Editing a Nanobody Against a Histidine Kinase, Round by Round

The target is a histidine kinase from Pseudomonadota, and the chain shown may be one domain of it.

Target sequence: MTPATREALDQLARELHDRAGQDLTAAILDLEFFRGQVIHEEDLSQLLAALRRTLEQVREATQTLRQLAK

Starting nanobody, numbered sequentially along the chain: EVQLQASGGGLVQAGGSLRLSCAASGSLLRILAGAWYRQSPGKERELVAKSTLRYSKEADSVKGRFTISNDAAKNTVDLQMNSLKPEDTAVYYCNAAVYLFDSDDKDEYDVWGQGTQVTVSS

Everything said here about structure or binding is computed, and none of it has been measured.

Round 1 makes four edits to the starting design, which serves as the first template: L32T in CDR1, K57H in CDR2, and D107Y and E108F in CDR3. Binder L32 lies against target Q22, T25 and L29. K57 rests on target F33 and hydrogen-bonds to Q37, while D107 and E108 only graze H17 and L29. Bottom line on this set: poorer predicted binding, so the template stays. Y107 and F108 do gain broad contact, Y107 with target H17, G21, L55 and R59, and F108 with T25 and L29. But T32 keeps only A26 and L29, H57 loses Q37, and binder R30 lets go of Q22. Small, polar threonine is probably a weaker partner for this nonpolar patch than leucine, though the edits cannot be separated.

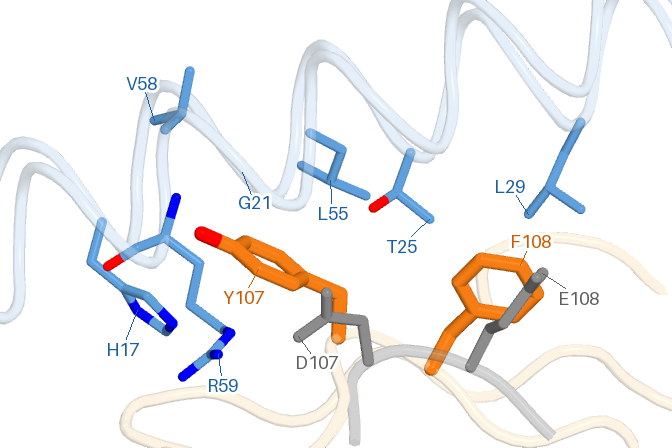
D107Y and E108F near target H17, G21, T25, L29, L55, V58 and R59, with the old side chains gray, the new ones orange and the target's residues blue. Each close-up shows one of several predicted models, with close polar atoms joined by dashes; only those that persist from model to model count as bonds in the text.

Round 2 edits R30N in CDR1 and T52M, Y55M and K57T in CDR2. Binder R30 hydrogen-bonds to target Q22. T52 touches L29, D30 and F33, with a hydrogen bond to D30, and Y55 spreads over D30, F33, F34 and D43. K57 again holds F33 and Q37. Should these edits be made, recognition of the target is predicted to deteriorate badly, and the template is unchanged. The modelling finds no trustworthy placement for the variant, so there are no new contacts to read. One plausible factor is that methionine lacks the aromatic ring that Y55 sets against two target phenylalanines.

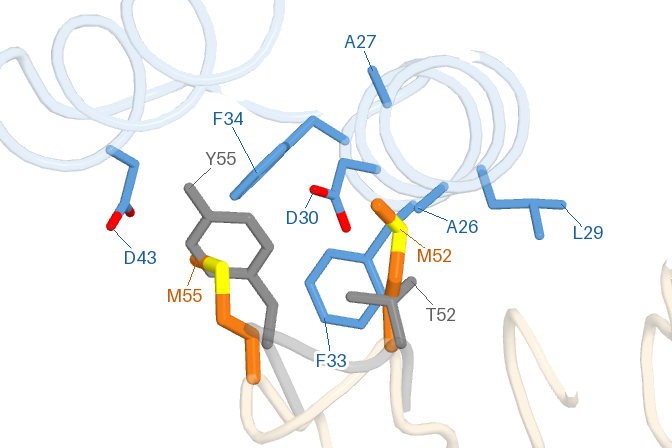
Y55M and T52M, with the variant laid onto the earlier design's pose, near target A26, A27, L29, D30, F33, F34 and D43.

Round 3 edits R54K in CDR2 and E108T in CDR3. Binder R54 forms a salt bridge with target D30 but sits close to the like-charged target R53, and E108 only grazes L29. The pair, compared with the template, is predicted to enhance affinity for the target, and both edits are carried forward. K54 stays against D30, and T108 lightly meets T25 and R59. Elsewhere, L32 adds A26, and the backbones of D102 and S103 gain hydrogen bonds to target D18 and R66. Lysine keeps a positive charge beside D30, perhaps with less strain from R53, but the credit belongs to the pair.

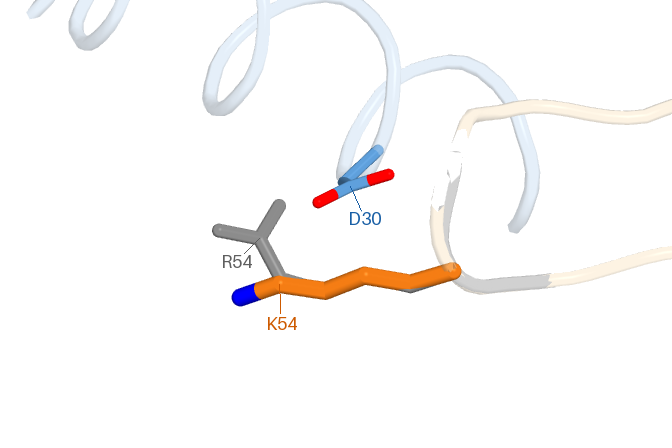
R54K beside target D30, with the old binder laid onto the new pose.

Round 4 edits two CDR3 positions, S103E and T108E. In the new template, the backbone of S103 hydrogen-bonds to target R66, and T108 lightly meets T25 and R59. Affinity after this pair is predicted to stand below that of the template, which is kept. E103 has only a glancing touch on R66, and E108 has no steady partner. Binder Y109 gains T25 and a hydrogen bond to R59, yet L32 loses A26, K54 loses D30, and D102 loses its backbone bond to D18. Acids ought to suit target arginines, but no salt bridge forms here, which may be why the added charge doesn't pay.

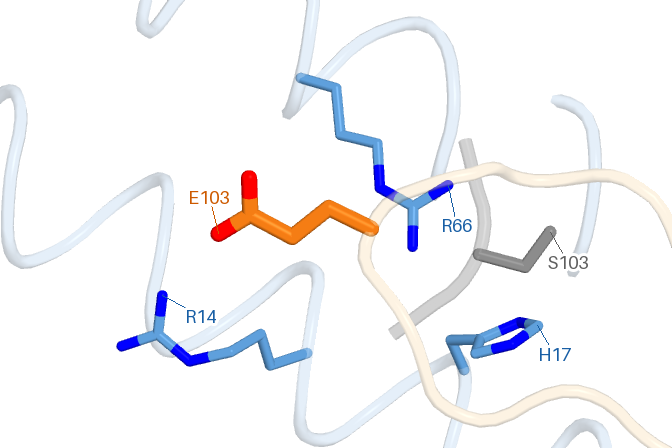
S103E near target R14, H17 and R66.

Round 5 edits K54R and K57F in CDR2, and D105E and T108E in CDR3. Binder K54 rests against target D30, K57 lightly meets F33 and Q37, D105 has no steady partner, and T108 has its light touches on T25 and R59. Bottom line on the four: poorer predicted binding, and the template remains. R54 regains the salt bridge with D30 and reaches Q46, but is again close to target R53. F57 lies on F33, while E105 and E108 find nothing steady. S103 loses its backbone bond to R66, and D107 loses H17. Crowding of like charges at R53 may contribute.

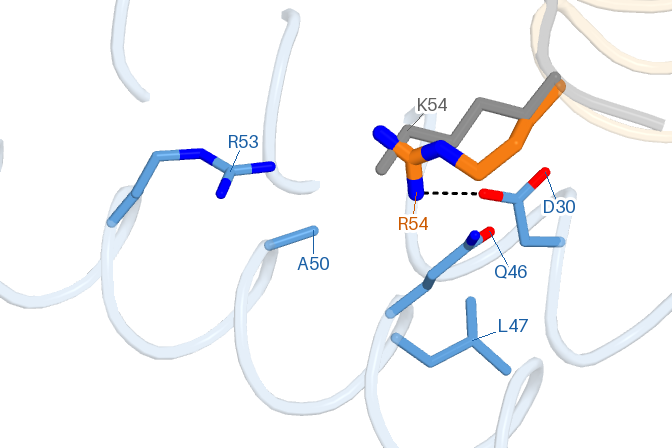
K54R near target D30, Q46, L47, A50 and R53, with the old binder laid onto the new pose.

Round 6 edits L32R in CDR1 and D104G in CDR3. Binder L32 sits among target Q22, T25, A26 and L29, and D104 forms a salt bridge with R66. Should both edits be made, recognition of the target is predicted to deteriorate sharply; neither is kept. R32 holds only a hydrogen bond to Q22, and G104 touches nothing steadily. R30 loses Q22, K54 loses D30, and the backbone of L100 loses H17. The likely reason is chemical mismatch: a charged side chain replaces a greasy one, and glycine has no charge to offer R66.

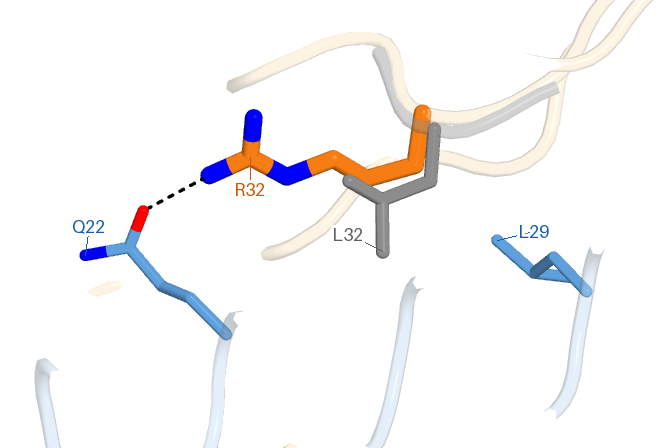
L32R near target Q22 and L29, with the old binder laid onto the new pose.

Round 7 edits R30Y and L32I in CDR1, and F101H and T108A in CDR3. Binder R30 hydrogen-bonds to target Q22, L32 fills its patch of Q22, T25, A26 and L29, F101 rests on D18 and Q22, and T108 touches T25 and R59 lightly. This set, compared with the template, is predicted to reduce affinity for the target, so the template stands. Y30 only brushes Q22, I32 keeps all but A26, H101 keeps D18 and hydrogen-bonds to Q22, and A108 has a faint touch on T25. K50 loses its hydrogen bond to the backbone of F33, A97 loses L29, and D107 loses H17. These scattered losses probably outweigh the one new bond.

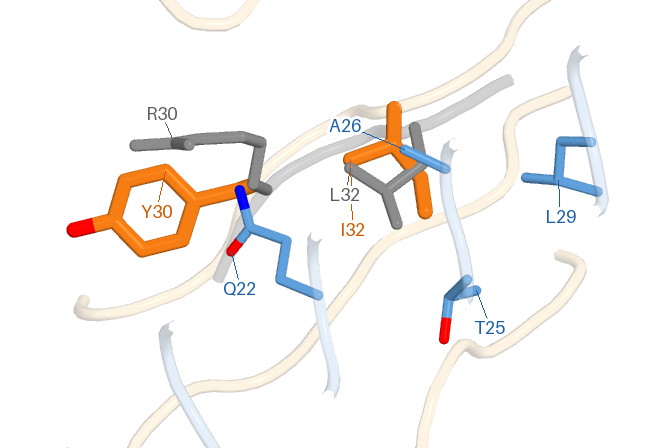
L32I and R30Y near target Q22, T25, A26 and L29.

Round 8 stays in CDR3 with F101D, S103W and D104Y. Binder F101 rests on target D18 and Q22, the backbone of S103 bonds to R66, and D104 forms a salt bridge with R66. Affinity after these edits is predicted to stand below that of the template, which is retained. W103 covers A13, R14, H17, T62 and R66, a large new contact. However, D101 puts a negative charge near target D18, and Y104 meets R59, Q63 and R66 only lightly. Repulsion at D18 and the missing salt bridge are likely costs that the tryptophan doesn't repay.

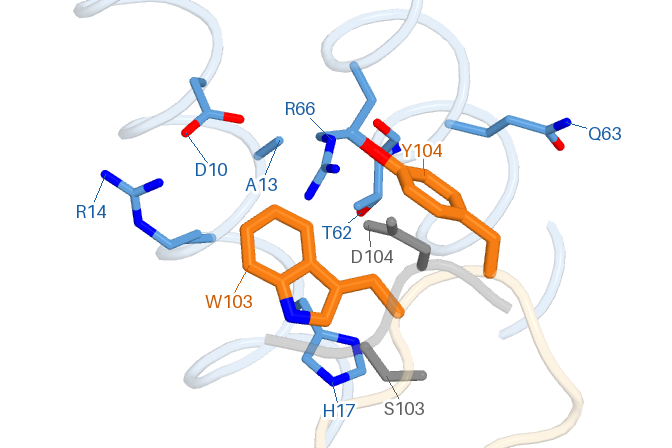
S103W and D104Y near target D10, A13, R14, H17, T62, Q63 and R66.

Round 9 edits R30L in CDR1, K50S in CDR2, and Y99G and D107P in CDR3. Binder R30 bonds to target Q22, and K50 rests on F33 while hydrogen-bonding to its backbone. Y99 lies against H17, G21, Q22 and T25, with hydrogen bonds to H17 and to the backbone of H17 and Q22. D107 touches H17 and pairs with R59. Bottom line on the four: much poorer predicted binding, and none is kept. The predicted complex is too uncertain to interpret. Glycine strips away the whole tyrosine side chain, a probable part of the loss.

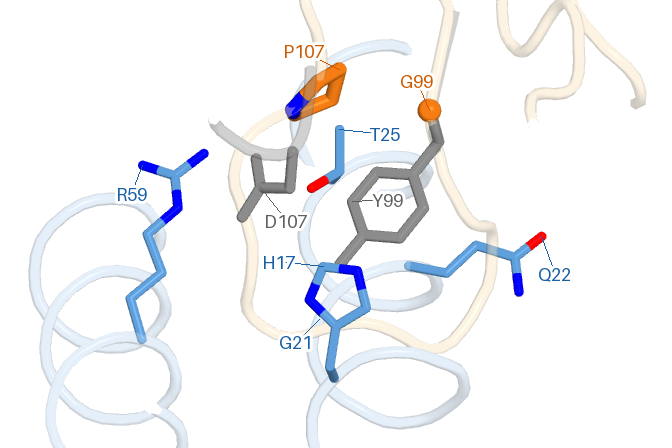
Y99G and D107P, with the variant laid onto the earlier design's pose, near target H17, G21, Q22, T25 and R59.

Round 10 edits L32F in CDR1, S51M in CDR2, and D102N and D107H in CDR3. Binder L32 fills its usual patch, S51 grazes target F33, D102 touches R14 and bonds to D18 through its backbone, and D107 touches H17 and pairs with R59. Should these edits be made, recognition of the target is predicted to deteriorate, and the template stays. F32 keeps all four of leucine's contacts and M51 still grazes F33, but N102 and H107 have no steady partner. The loss of D107's negative charge opposite R59 is a reasonable suspect.

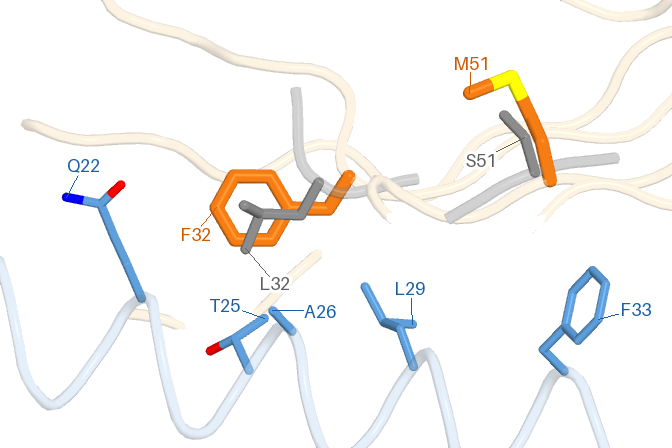
L32F and S51M near target Q22, T25, A26, L29 and F33.

Round 11 edits Y55R in CDR2, and Y99Q and D104N in CDR3. Binder Y55 rests on target D30, F33 and F34, Y99 makes its many contacts around H17 and Q22, and D104 pairs with R66. The trio, compared with the template, is predicted to reduce affinity for the target greatly, and is dropped. No reliable pose emerges. Two aromatic rings and one negative charge disappear together, and any of these could matter.

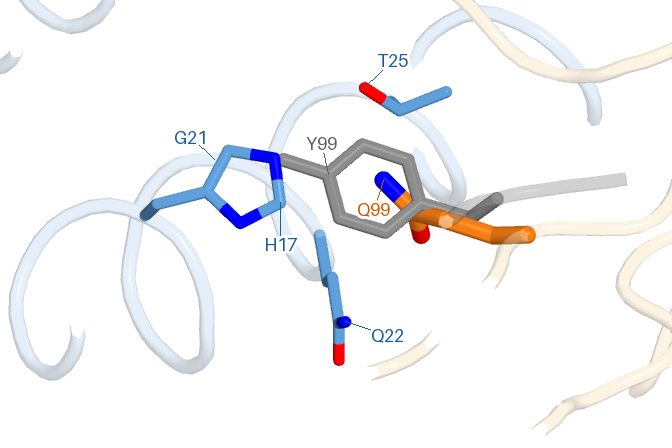
Y99Q near target H17, G21, Q22 and T25.

Round 12 edits S51L in CDR2 and S103Q in CDR3. Binder S51 grazes target F33, and the backbone of S103 bonds to R66. Affinity after the pair is predicted to stand below that of the template, which is kept. L51 still grazes F33, and Q103 keeps the backbone bond. The only listed loss is K54's contact with D30, so the contacts explain little.

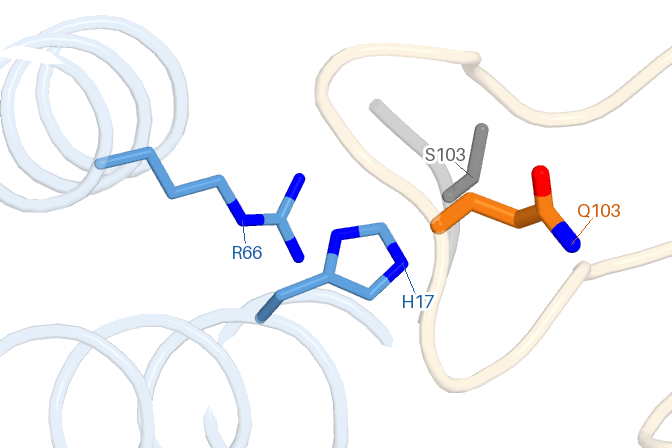
S103Q near target H17 and R66.

Round 13 edits A33S in CDR1, L53T in CDR2, and F101I and D104P in CDR3. Binder A33 rests on target L29, L53 has no steady partner, F101 lies on D18 and Q22, and D104 pairs with R66. Bottom line on the set: improved predicted binding, and all four edits enter the template. S33 keeps L29, T53 grazes D30, and I101 keeps only light touches. P104 settles against R14, H17 and R66, with a backbone bond to Q63. D102 now pairs with R14 and D105 with R66, so the charge lost at position 104 is probably made good by a neighbor. No single edit can claim the gain.

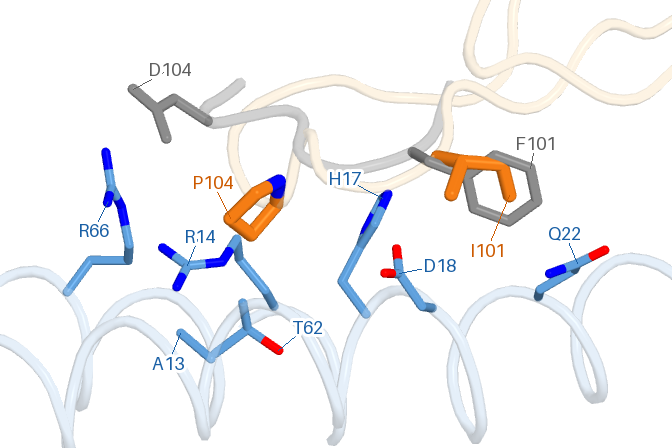
D104P and F101I near target A13, R14, H17, D18, Q22, T62 and R66, with the old binder laid onto the new pose.

Round 14 edits T52D and T53D in CDR2, and L100V and D105N in CDR3. Binder T52 hydrogen-bonds to target D30 and rests on F33, T53 grazes D30, the backbone of L100 bonds to H17, and D105 bonds to Q63 and pairs with R66. Should these edits be made, recognition of the target is predicted to deteriorate severely, and the template holds. The variant has no dependable pose. Two new acids beside D30 would be expected to repel it.

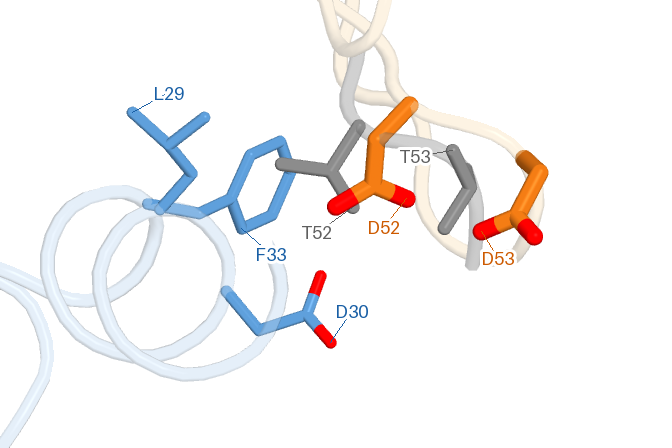
T52D and T53D, with the variant laid onto the earlier design's pose, near target L29, D30 and F33.

Round 15 edits S103E, T108E and Y109V, all in CDR3. The backbone of binder S103 now bonds to target H17, T108 rests on T25, and Y109 has no steady partner. The trio, compared with the template, is predicted to enhance affinity for the target, and it is carried forward. E103 keeps the backbone bond, E108 keeps T25 and adds a salt bridge with R59, and V109 remains without a partner. D107 also gains contact with R59. The new charge pairing is a likely help. S103E and T108E fared worse together in round 4, where no such bridge formed, so their value seems to depend on the surroundings.

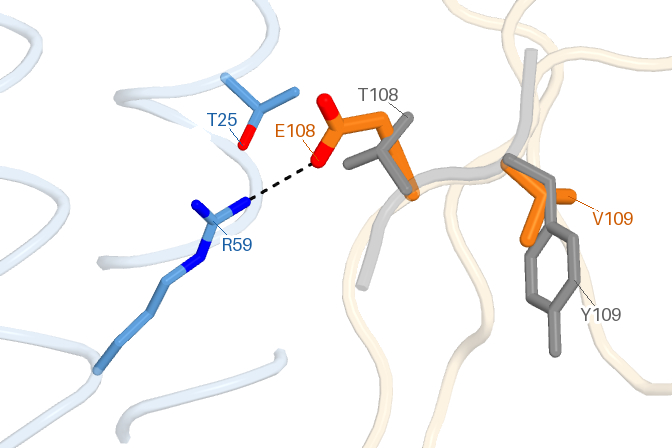
T108E and Y109V near target T25 and R59.

Round 16 edits K57F in CDR2, and Y99W and P104D in CDR3. Binder K57 rests on target F33 and bonds to Q37, Y99 holds H17, G21, Q22 and T25, and P104 lies against R14, H17 and R66. Affinity after these edits is predicted to stand far below that of the template, which is unchanged. The pose cannot be trusted. Tryptophan is aromatic but bulkier than tyrosine and lacks its hydroxyl, which may spoil a close fit.

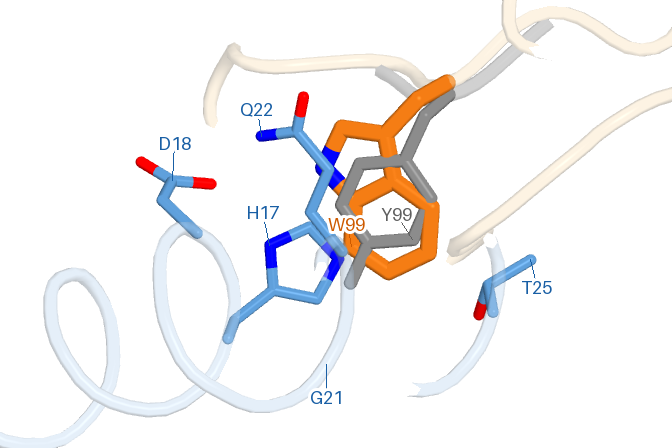
Y99W near target H17, D18, G21, Q22 and T25.

Round 17 edits L32H and S33I, neighbors in CDR1. Binder L32 rests on target T25, A26 and L29, and S33 grazes L29. Bottom line on the pair: much poorer predicted binding, and neither edit is kept. H32 touches the same three residues and I33 meets L29 more fully, so the local contacts don't explain the drop. Farther off, K50 loses the backbone of F33, K57 loses Q37, and E108 loses T25. Histidine's polarity may suit the patch poorly.

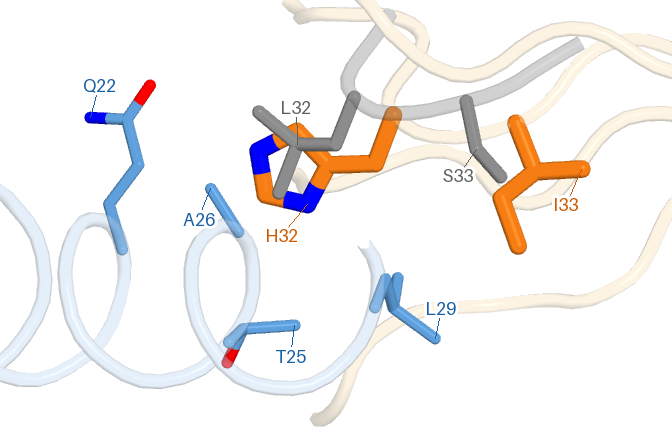
L32H and S33I near target Q22, T25, A26 and L29.

The overall best is the round 15 design, predicted to bind far better than the starting one.

Final design: EVQLQASGGGLVQAGGSLRLSCAASGSLLRILSGAWYRQSPGKERELVAKSTTKYSKEADSVKGRFTISNDAAKNTVDLQMNSLKPEDTAVYYCNAAVYLIDEPDKDEVDVWGQGTQVTVSS

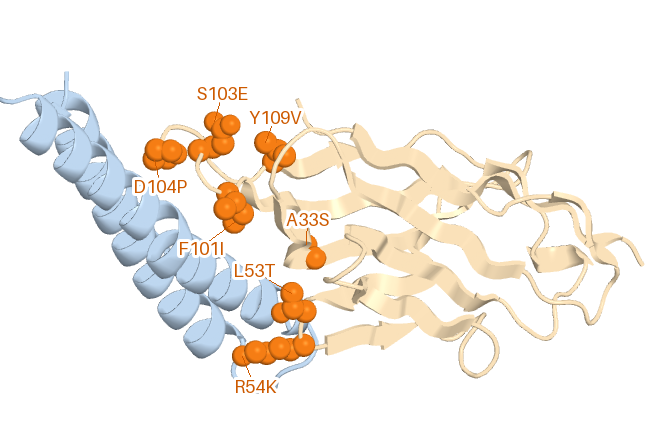
The whole final complex, with the target pale blue, the binder pale orange, and the side chains that differ from the start shown as orange spheres.

What the predictions favor is a binder that matches greasy, aromatic and charged parts of the target in turn. At position 32, leucine suits the patch around T25, A26 and L29; every replacement sits in a losing set, even phenylalanine, which keeps the contacts. Y99 looks central, since glycine, glutamine and tryptophan all appear in heavy losses, so both its ring and its hydroxyl seem worth keeping. Y55 belongs against F33 and F34. R30, K50 and K57 supply hydrogen bonds to Q22, the F33 backbone and Q37, and no set that changes them wins.

Charge needs placing with care. Near D30, the predictions favor threonine at 52 and lysine at 54, with arginine at 54 less favored and acids best avoided. An acid at 101 is also a poor prospect beside D18. Toward R14, R59 and R66, acids at 102, 105, 107 and 108 are favored, with proline at 104 once D105 covers R66. Position 108 is a caution, because glutamate helps only when it reaches R59. Nearly all these lessons come from edits made together, so each is a lead to test alone, not a settled rule.